The target was a PRC-barrel domain-containing protein from an unclassified Paracoccus.

Target sequence: MGCRETLRAGLAAGLLLAAAPAQAQQEAAPPTREVALRDGAATQLQTAVEDLDTGRRAQAVPALDEAYRVLEVASQGAGGTGPFAEAEASVAKARRQLQNGRPEDAASRLRDTAAALAASRPSPLSQMPGQQDYRGAILINSEGRMLGELRGTDSAGAVVAMIGDWQDTLGFLDLGGRAADLPQDRLVFGEPNALGTVMVVLADPAEQDGVIERWGR

Starting nanobody (VHH), numbered sequentially along the chain: QVQLQESGGGLVQAGDSLRLSCAASGRDARNAPLGWFRQAPGKEREFVAASIFMLLYADSVKGRFTISRNNAKNTVYLQMNSLKPEDTAVYYCVARVIEVSDGSYDYKNILYWGQGTQVTVSS

The predicted pose of the binder on its target:
């Protein structure tokens, strides 16, 4: 007991300090697309649960919708199976419970769903489209918040997006924004939803300013 | 290139309902946001509703009009309830398409308009 405890403490302290400072000073590789979408959706589900638990139903709906957008795309990318698909189906049920005036049932379901999703090890997302025309697809971050709209690909194959908020009548009219060149390996491409909208998820929680800072033209 | 065909207009009484349809066709119609504008006699064309990634409405029609879309038919609908004489107008379907200028990265929004369908609401 004492020899193992002393050796573990001494070795852990010495090795951790020498290795950890070097690793902590380097920029870590970004999480995989799968982990980014898992964590982004789980965060928004937890936000929705907190709002429901405090009686803020009007505020819970946007967070729930944001999580659902990410889960729908991720479920499609995982082939409709696994933790993303299970979470999507459970959130769909919770959305119906909330619509039917059962916020306590919805909160209980969402709490369990968020915990299971956060603890999951999701399968690799298989959607890796080629040079497809995604003009007009809606770009969202890994937390389901709108970043902008895709314009397509340039001659070098980069995904070109216009970064800005298009949520009113002015979004129907082109009001400008900042162009960004997004790396395809950080994107997850969805299929048309019930409204005919195609969603594309940037596997990063960045808001509009952060996207422009990193990928802006 | 998008072609839009509206239908469903007509003459009704105040308080009645109508449902307008707009079928979109052409190679650029997929993913294009679709919406409705209207123009009353002697007035400028004004926004009514749009289906983008969410549903948008002008304040004057909120709660009375509902926009919806059928992906399989590439058709957008405008359900107009509790119609008032001030809703009398020609209703135009519109599509917004993003086009790239020849070989450049200069992306432009292009609006395609339908021919319009007359809605007349008598008091």
């Amino acid at each position: 007991m004492g020899c193992r405890e002393t050796l573990r403490a001494g070795l852990a302290a010495g090795l951790l300090l020498a290795a950890a400072p070097a690793q902590a000073q380097q920029e870590a590789a970004p999480p995989t697309r799968e982990v980014a979408l898992r964590d982004g959706a789980a965060t928004q589900l937890q936000t929705a649960v907190e709002d429901l638990d405090t009686g803020r139903r009007a505020q819970a709906v946007p967070a729930l919708d944001e999580a659902y957008r990410v889960l729908e795309v991720a479920s499609q990318g995982a082939g409709g199976t696994g933790p993303f698909a299970e979470a999507e189906a459970s959130v769909a049920k919770a959305r119906r419970q909330l619509q039917n005036g059962r916020p306590e049932d919805a909160a209980s379901r969402l709490r369990d769903t968020a915990a299971a999703l956060a603890a999951s090890r999701p399968s690799p997302l298989s959607q890796m489209p080629g040079q497809q025309d995604y003009r007009g697809a809606i770009l969202i971050n890994s937390e389901g918040r709108m970043l902008g709209e895709l314009r397509g690909t340039d001659s070098a194959g980069a995904v070109v997006a216009m970064i800005g908020d298009w949520q009113d009548t002015l979004g129907f009219l082109d009001l400008g924004g900042r162009a960004a060149d997004l790396p395809q390996d950080r994107l997850v491409f969805g299929e048309p939803n019930a409204l005919g909208t195609v969603m594309v998820v940037l596997a990063d929680p960045a808001e509009q300013d952060g996207v422009i800072e990193r990928w802006g033209r | 290139q998008v072609q839009l065909q509206e239908s469903g207009g007509g003459l009704v009484q105040a308080g009645d309902s109508l449902r307008l349809s707009c079928a979109a066709s052409g190679r650029d119609a997929r993913n294009a946001p679709l919406g409705w504008f209207r123009q009353a006699p002697g007035k400028e064309r004004e926004f009514v509703a749009a289906s983008i990634f969410m549903l948008l409405y002008a304040d004057s029609v909120k709660g009375r009009f509902t926009i919806s879309r059928n992906n399989a038919k590439n058709t957008v609908y405008l359900q107009m309830n509790s119609l008032k004489p001030e809703d009398t107008a020609v209703y135009y379907c519109v599509a917004r398409v993003i086009e790239v200028s020849d070989g450049s990265y200069d992306y432009k929004n292009i609006l395609y308009w339908g021919q319009g369908t007359q809605v007349t609401v008598s008091s």

All structures and binding outcomes below were predicted by computer, not measured.

The first design, P33F+I98R, was predicted to bind more weakly than the starting nanobody. P33 in CDR1 had rested on target F172, and I98 in CDR3 had lain against target R135, E149 and R151. The variant could not be placed reliably, but a phenyl ring may have crowded F172, or the new arginine may have been repelled by those of the target.

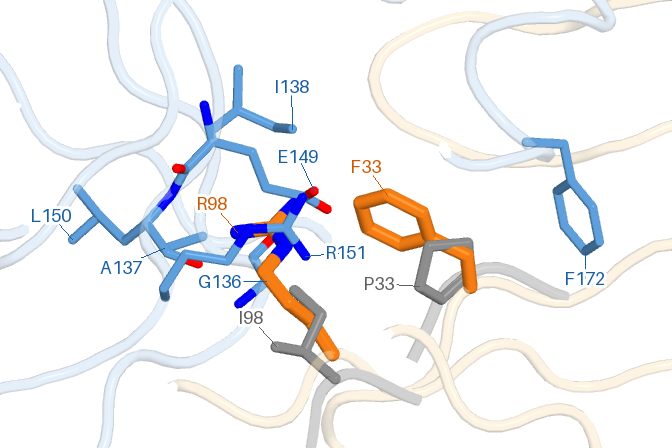
P33F and I98R laid onto the earlier pose near target E149, R151 and F172, with old side chains in gray, new ones in orange and target residues in blue. Throughout, dashed lines are the polar contacts of just the one model drawn; only those that persist from model to model count as bonds in the text.

P33D+S51T+Y107L was disfavored by the calculation and gave no dependable pose. S51 in CDR2 had only grazed target L195, whereas Y107 in CDR3 had leaned on target R151 and V160. Losing that ring, or bringing a charge next to target F172 at binder position 33, could have been responsible.

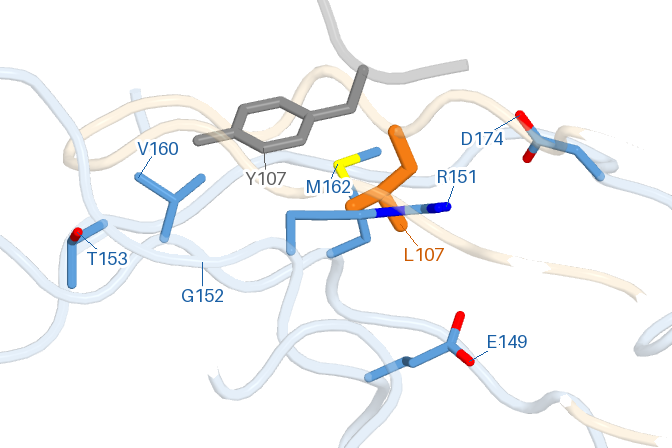
Y107L laid onto the earlier pose, beside target R151, G152 and V160.

N31Y+I98L was predicted to weaken binding. N31 in CDR1 had lightly touched target R135, G196 and V198, and the I98 backbone had hydrogen-bonded to R135. The new arrangement was uncertain; tyrosine may have been too large, or leucine's different branching may have fitted poorly.

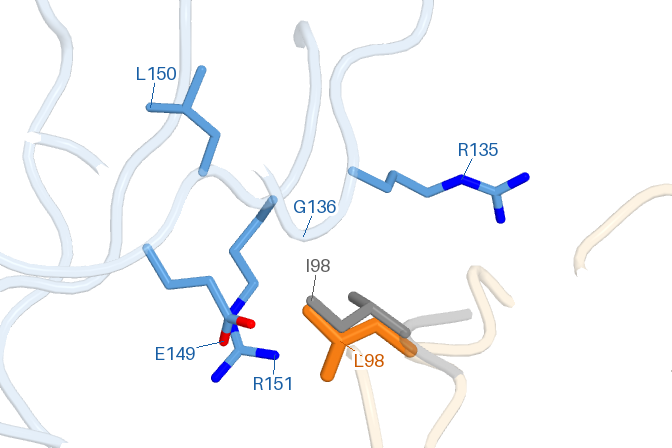
I98L overlaid on the earlier pose, with target R135, E149 and R151.

D28A+Y107F was predicted to be harmless but no improvement, and was not kept. D28 in CDR1 had formed a salt bridge with target R135, while alanine made no lasting contact. F107 lay against target R151, as tyrosine had, and met R135 and G152 in place of V160. Neither the salt bridge nor the tyrosine hydroxyl appeared essential.

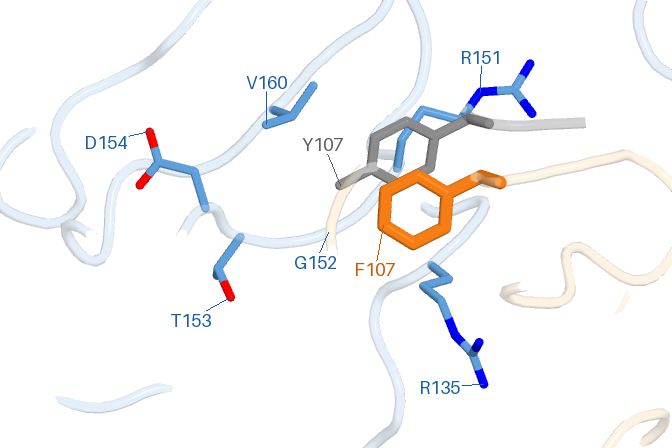
Y107F among target R135, R151, G152 and V160.

D28N+G35N+Y107F left predicted binding about the same, so the starting nanobody remained the current lead. N28 only brushed target R135, N35 in CDR1 pressed on target F172 where glycine had scarcely reached, and F107 covered target R151, G152 and V160. The pose shifted and binder Y105 gained packing against target T153 and S155, without net benefit.

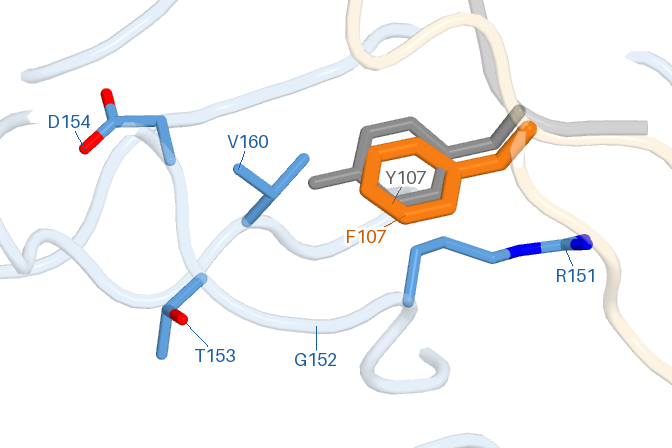
Y107F beside target R151, G152 and V160.

M54D+R96H+Y105K was predicted to be harmful. M54 in CDR2 had contacted target Q167, and Y105 in CDR3 had engaged target D154 and the S155 backbone. R96, also in CDR3, had held the target through a salt bridge to E149, a hydrogen bond to the G171 backbone and packing on F172. No reliable pose emerged, but the shorter, largely neutral histidine probably could not replace this network.

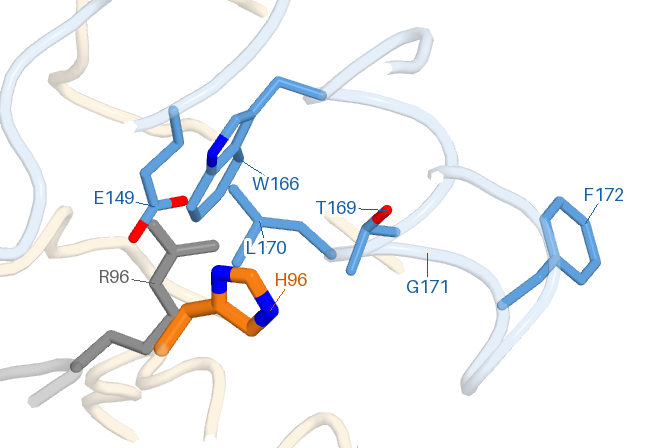
R96H near target E149, G171 and F172.

The calculation disfavored G35F+R96M+Y107L, whose placement was unresolved. Methionine kept much of arginine's length but had no charge to pair with target E149. Added bulk beside target F172 and the loss of the ring over target R151 were also possible causes.

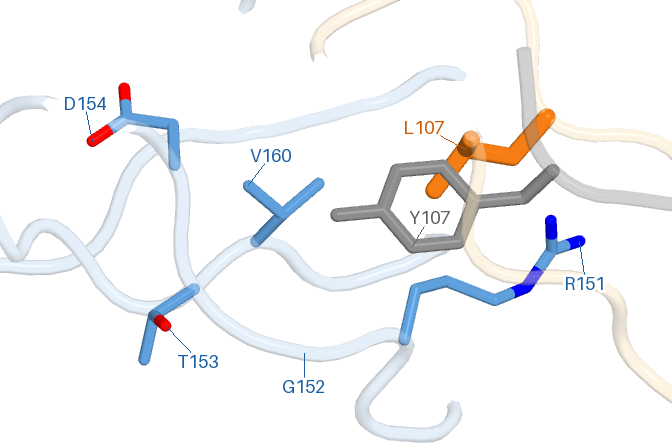
Y107L with target R151, G152 and V160.

I52G+M54G was predicted to bind more weakly. In CDR2, I52 had packed against target F172 and made a backbone hydrogen bond to target T197, while M54 had met target Q167. Two glycines removed both side chains and may have loosened the loop, although there was no trustworthy pose to show this.

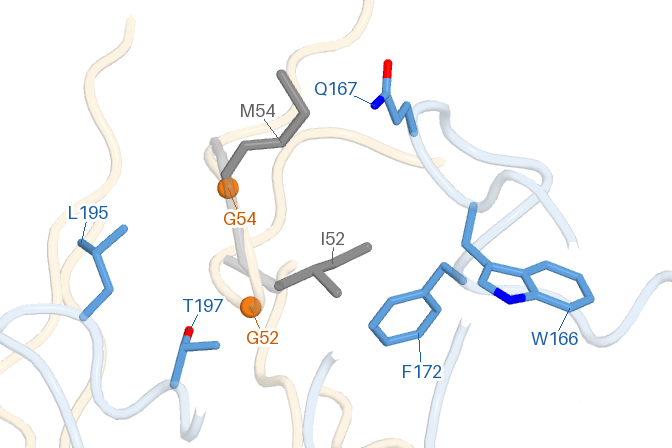
I52G and M54G laid onto the earlier pose, near target Q167, F172 and T197.

I52M+R96Y+N109Y was predicted to weaken binding and yielded no convincing complex. Tyrosine at 96 could not form the salt bridge to target E149. The other substitutions altered the side chain at 52, beside target F172, and enlarged the CDR3 residue that had touched target D174, so the cause was not isolated.

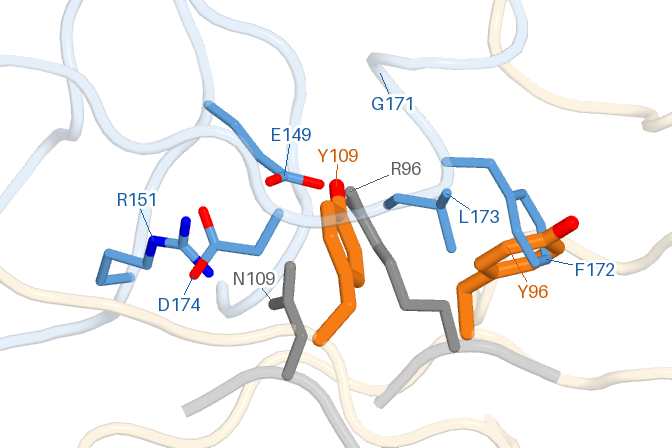
N109Y and R96Y overlaid on the earlier pose, with target E149, F172 and D174.

L34V+R96G+N109Q was disfavored by the calculation. L34 in CDR1 had only skimmed target F172, and glutamine retained the amide of N109. Removing the R96 side chain seemed the likeliest cause, though the variant's contacts could not be assigned.

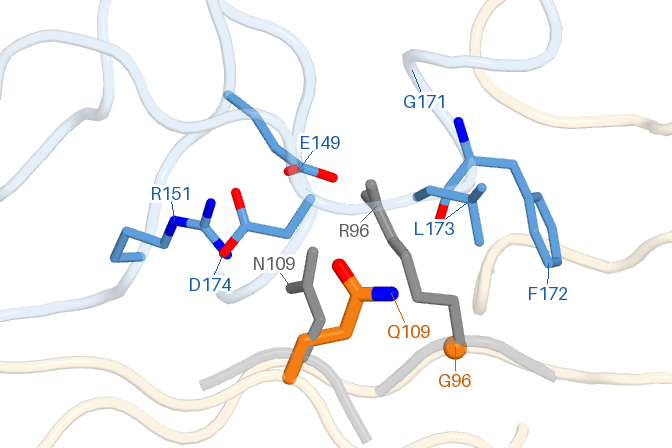
N109Q and R96G laid onto the earlier pose, near target E149, F172 and D174.

I52G+D106E was predicted to bind far more tightly and became the current lead. G52 gave up packing on target F172 and only grazed target L170, L195 and T197. E106 in CDR3 just reached target G177 and R178, where aspartate had made no stable contact. The pose shifted: binder F53 and L56 settled on target L170, and framework N71 hydrogen-bonded to the backbone of target L195. Removing isoleucine may have let CDR2 reseat around L170. Because I52G had been disfavored alongside M54G, any benefit seemed to depend on keeping M54, on adding E106, or on both.

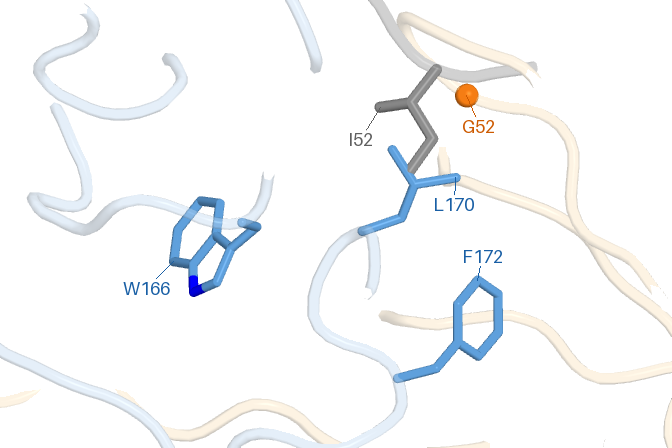
I52G beside target W166, L170 and F172.

S51D+Y107V was predicted to bind far more weakly than this new lead. S51 had lightly touched target L170. In the shifted pose, Y107 had nestled among target M162, I163, W166 and G176 to R178, with hydrogen bonds to the I163 and G177 backbones. The variant had no reliable pose; valine was probably too small for that site, and aspartate may have been poorly suited to a nonpolar neighbor.

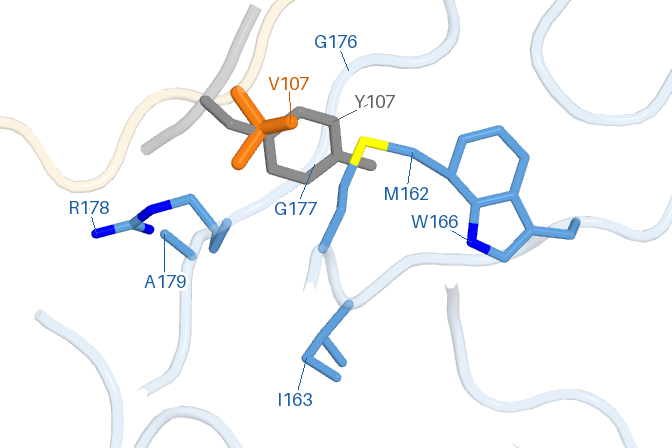
Y107V among target M162, I163, W166 and G177.

L55T+R96W was strongly disfavored by the calculation and could not be positioned with confidence. L55 in CDR2 had made a hydrophobic contact with target L195, which the smaller, polar threonine may have eroded. R96 had paired with target E149, hydrogen-bonded to the L170 backbone and lain across G171 and F172, roles that a bulky, neutral indole was unlikely to fill.

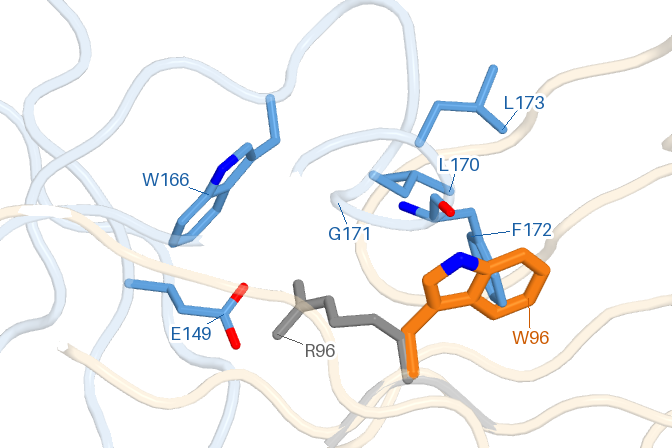
R96W overlaid on the earlier pose, with target E149, L170, G171 and F172.

L56A+S101D+I110V was predicted to strengthen binding, and all three substitutions were carried forward. L56 in CDR2 had packed against target T169 and L170, whereas alanine only skimmed the loop from Q167 to L170. Binder framework residue F47 gained contacts with target T169, F172 and L173. Neither CDR3 position, 101 or 110, steadily touched the target before or after. The smaller residue at 56 may have let the target loop approach F47, although it was not tested alone.

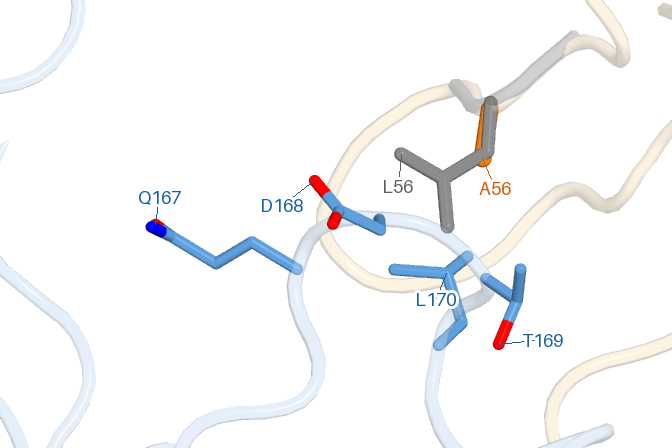
L56A with the old binder laid onto the new pose, beside target Q167, D168, T169 and L170.

V100Q+S104T, both in CDR3, was predicted to be helpful and was retained. V100 had rested on target M162, while Q100 only brushed target R135; T104 lost serine's faint contact with target R217. Binder I98 exchanged target M162 for R135, and A56 gained packing on target L170. However, binder Y105 lost its backbone hydrogen bond with target A179 and its packing on R217, and R96 came close to the like-charged target R151. These mixed changes did not clearly explain the gain.

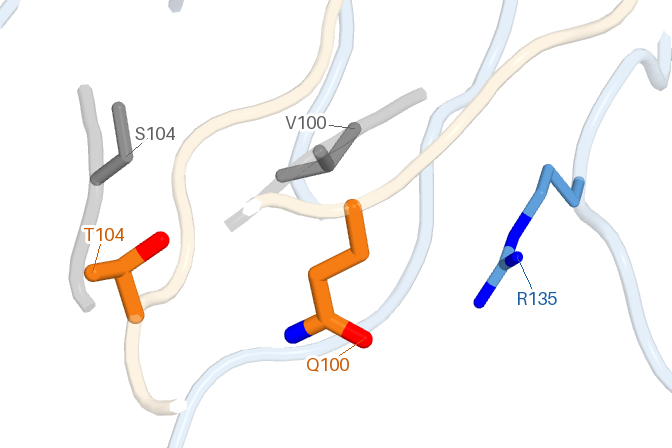
V100Q and S104T with the old binder laid onto the new pose, near target R135.

The best design overall was therefore I52G+L56A+V100Q+S101D+S104T+D106E+I110V. It had a confidently modelled interface and was predicted to bind far more tightly than the starting nanobody.

Final sequence: QVQLQESGGGLVQAGDSLRLSCAASGRDARNAPLGWFRQAPGKEREFVAASGFMLAYADSVKGRFTISRNNAKNTVYLQMNSLKPEDTAVYYCVARVIEQDDGTYEYKNVLYWGQGTQVTVSS

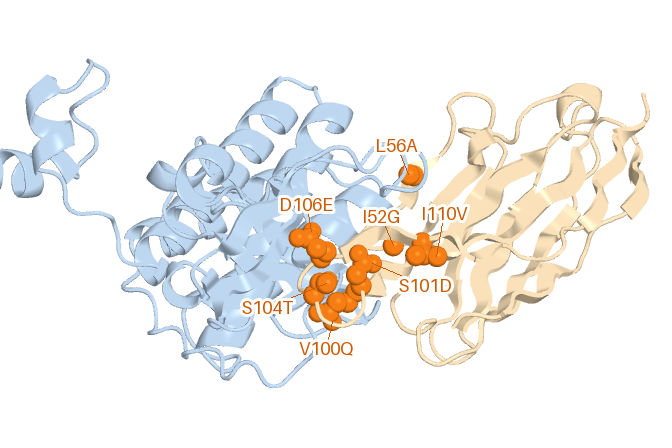
The whole final complex, with the target in pale blue, the binder in pale orange and side chains that differ from the start as orange spheres.

The predictions favored a nonpolar binder surface around target L170, F172 and L173, supplied by P33, F37, F47, A50, M54, V94 and L111. Aromatic F53 extended this surface to target I138, M146 and M199, and the N71 amide hydrogen-bonded to the backbone of target A194 and L195. Small residues at binder positions 52 and 56 were favored with M54 retained, although they were tested only in combinations.

In CDR3, the predictions favored arginine at 96 to pair with target E149, isoleucine at 98 against target R135, E149 and R151, and an aromatic ring at 107, which lay on target R151 and V160 again in the final model. There, Y105 met target D154 and S155, and E106 formed a salt bridge with target R217. Every design that replaced binder P33, M54, R96 or I98, or made position 107 aliphatic, was disfavored. Those substitutions appeared best avoided, with the caution that each had come with others.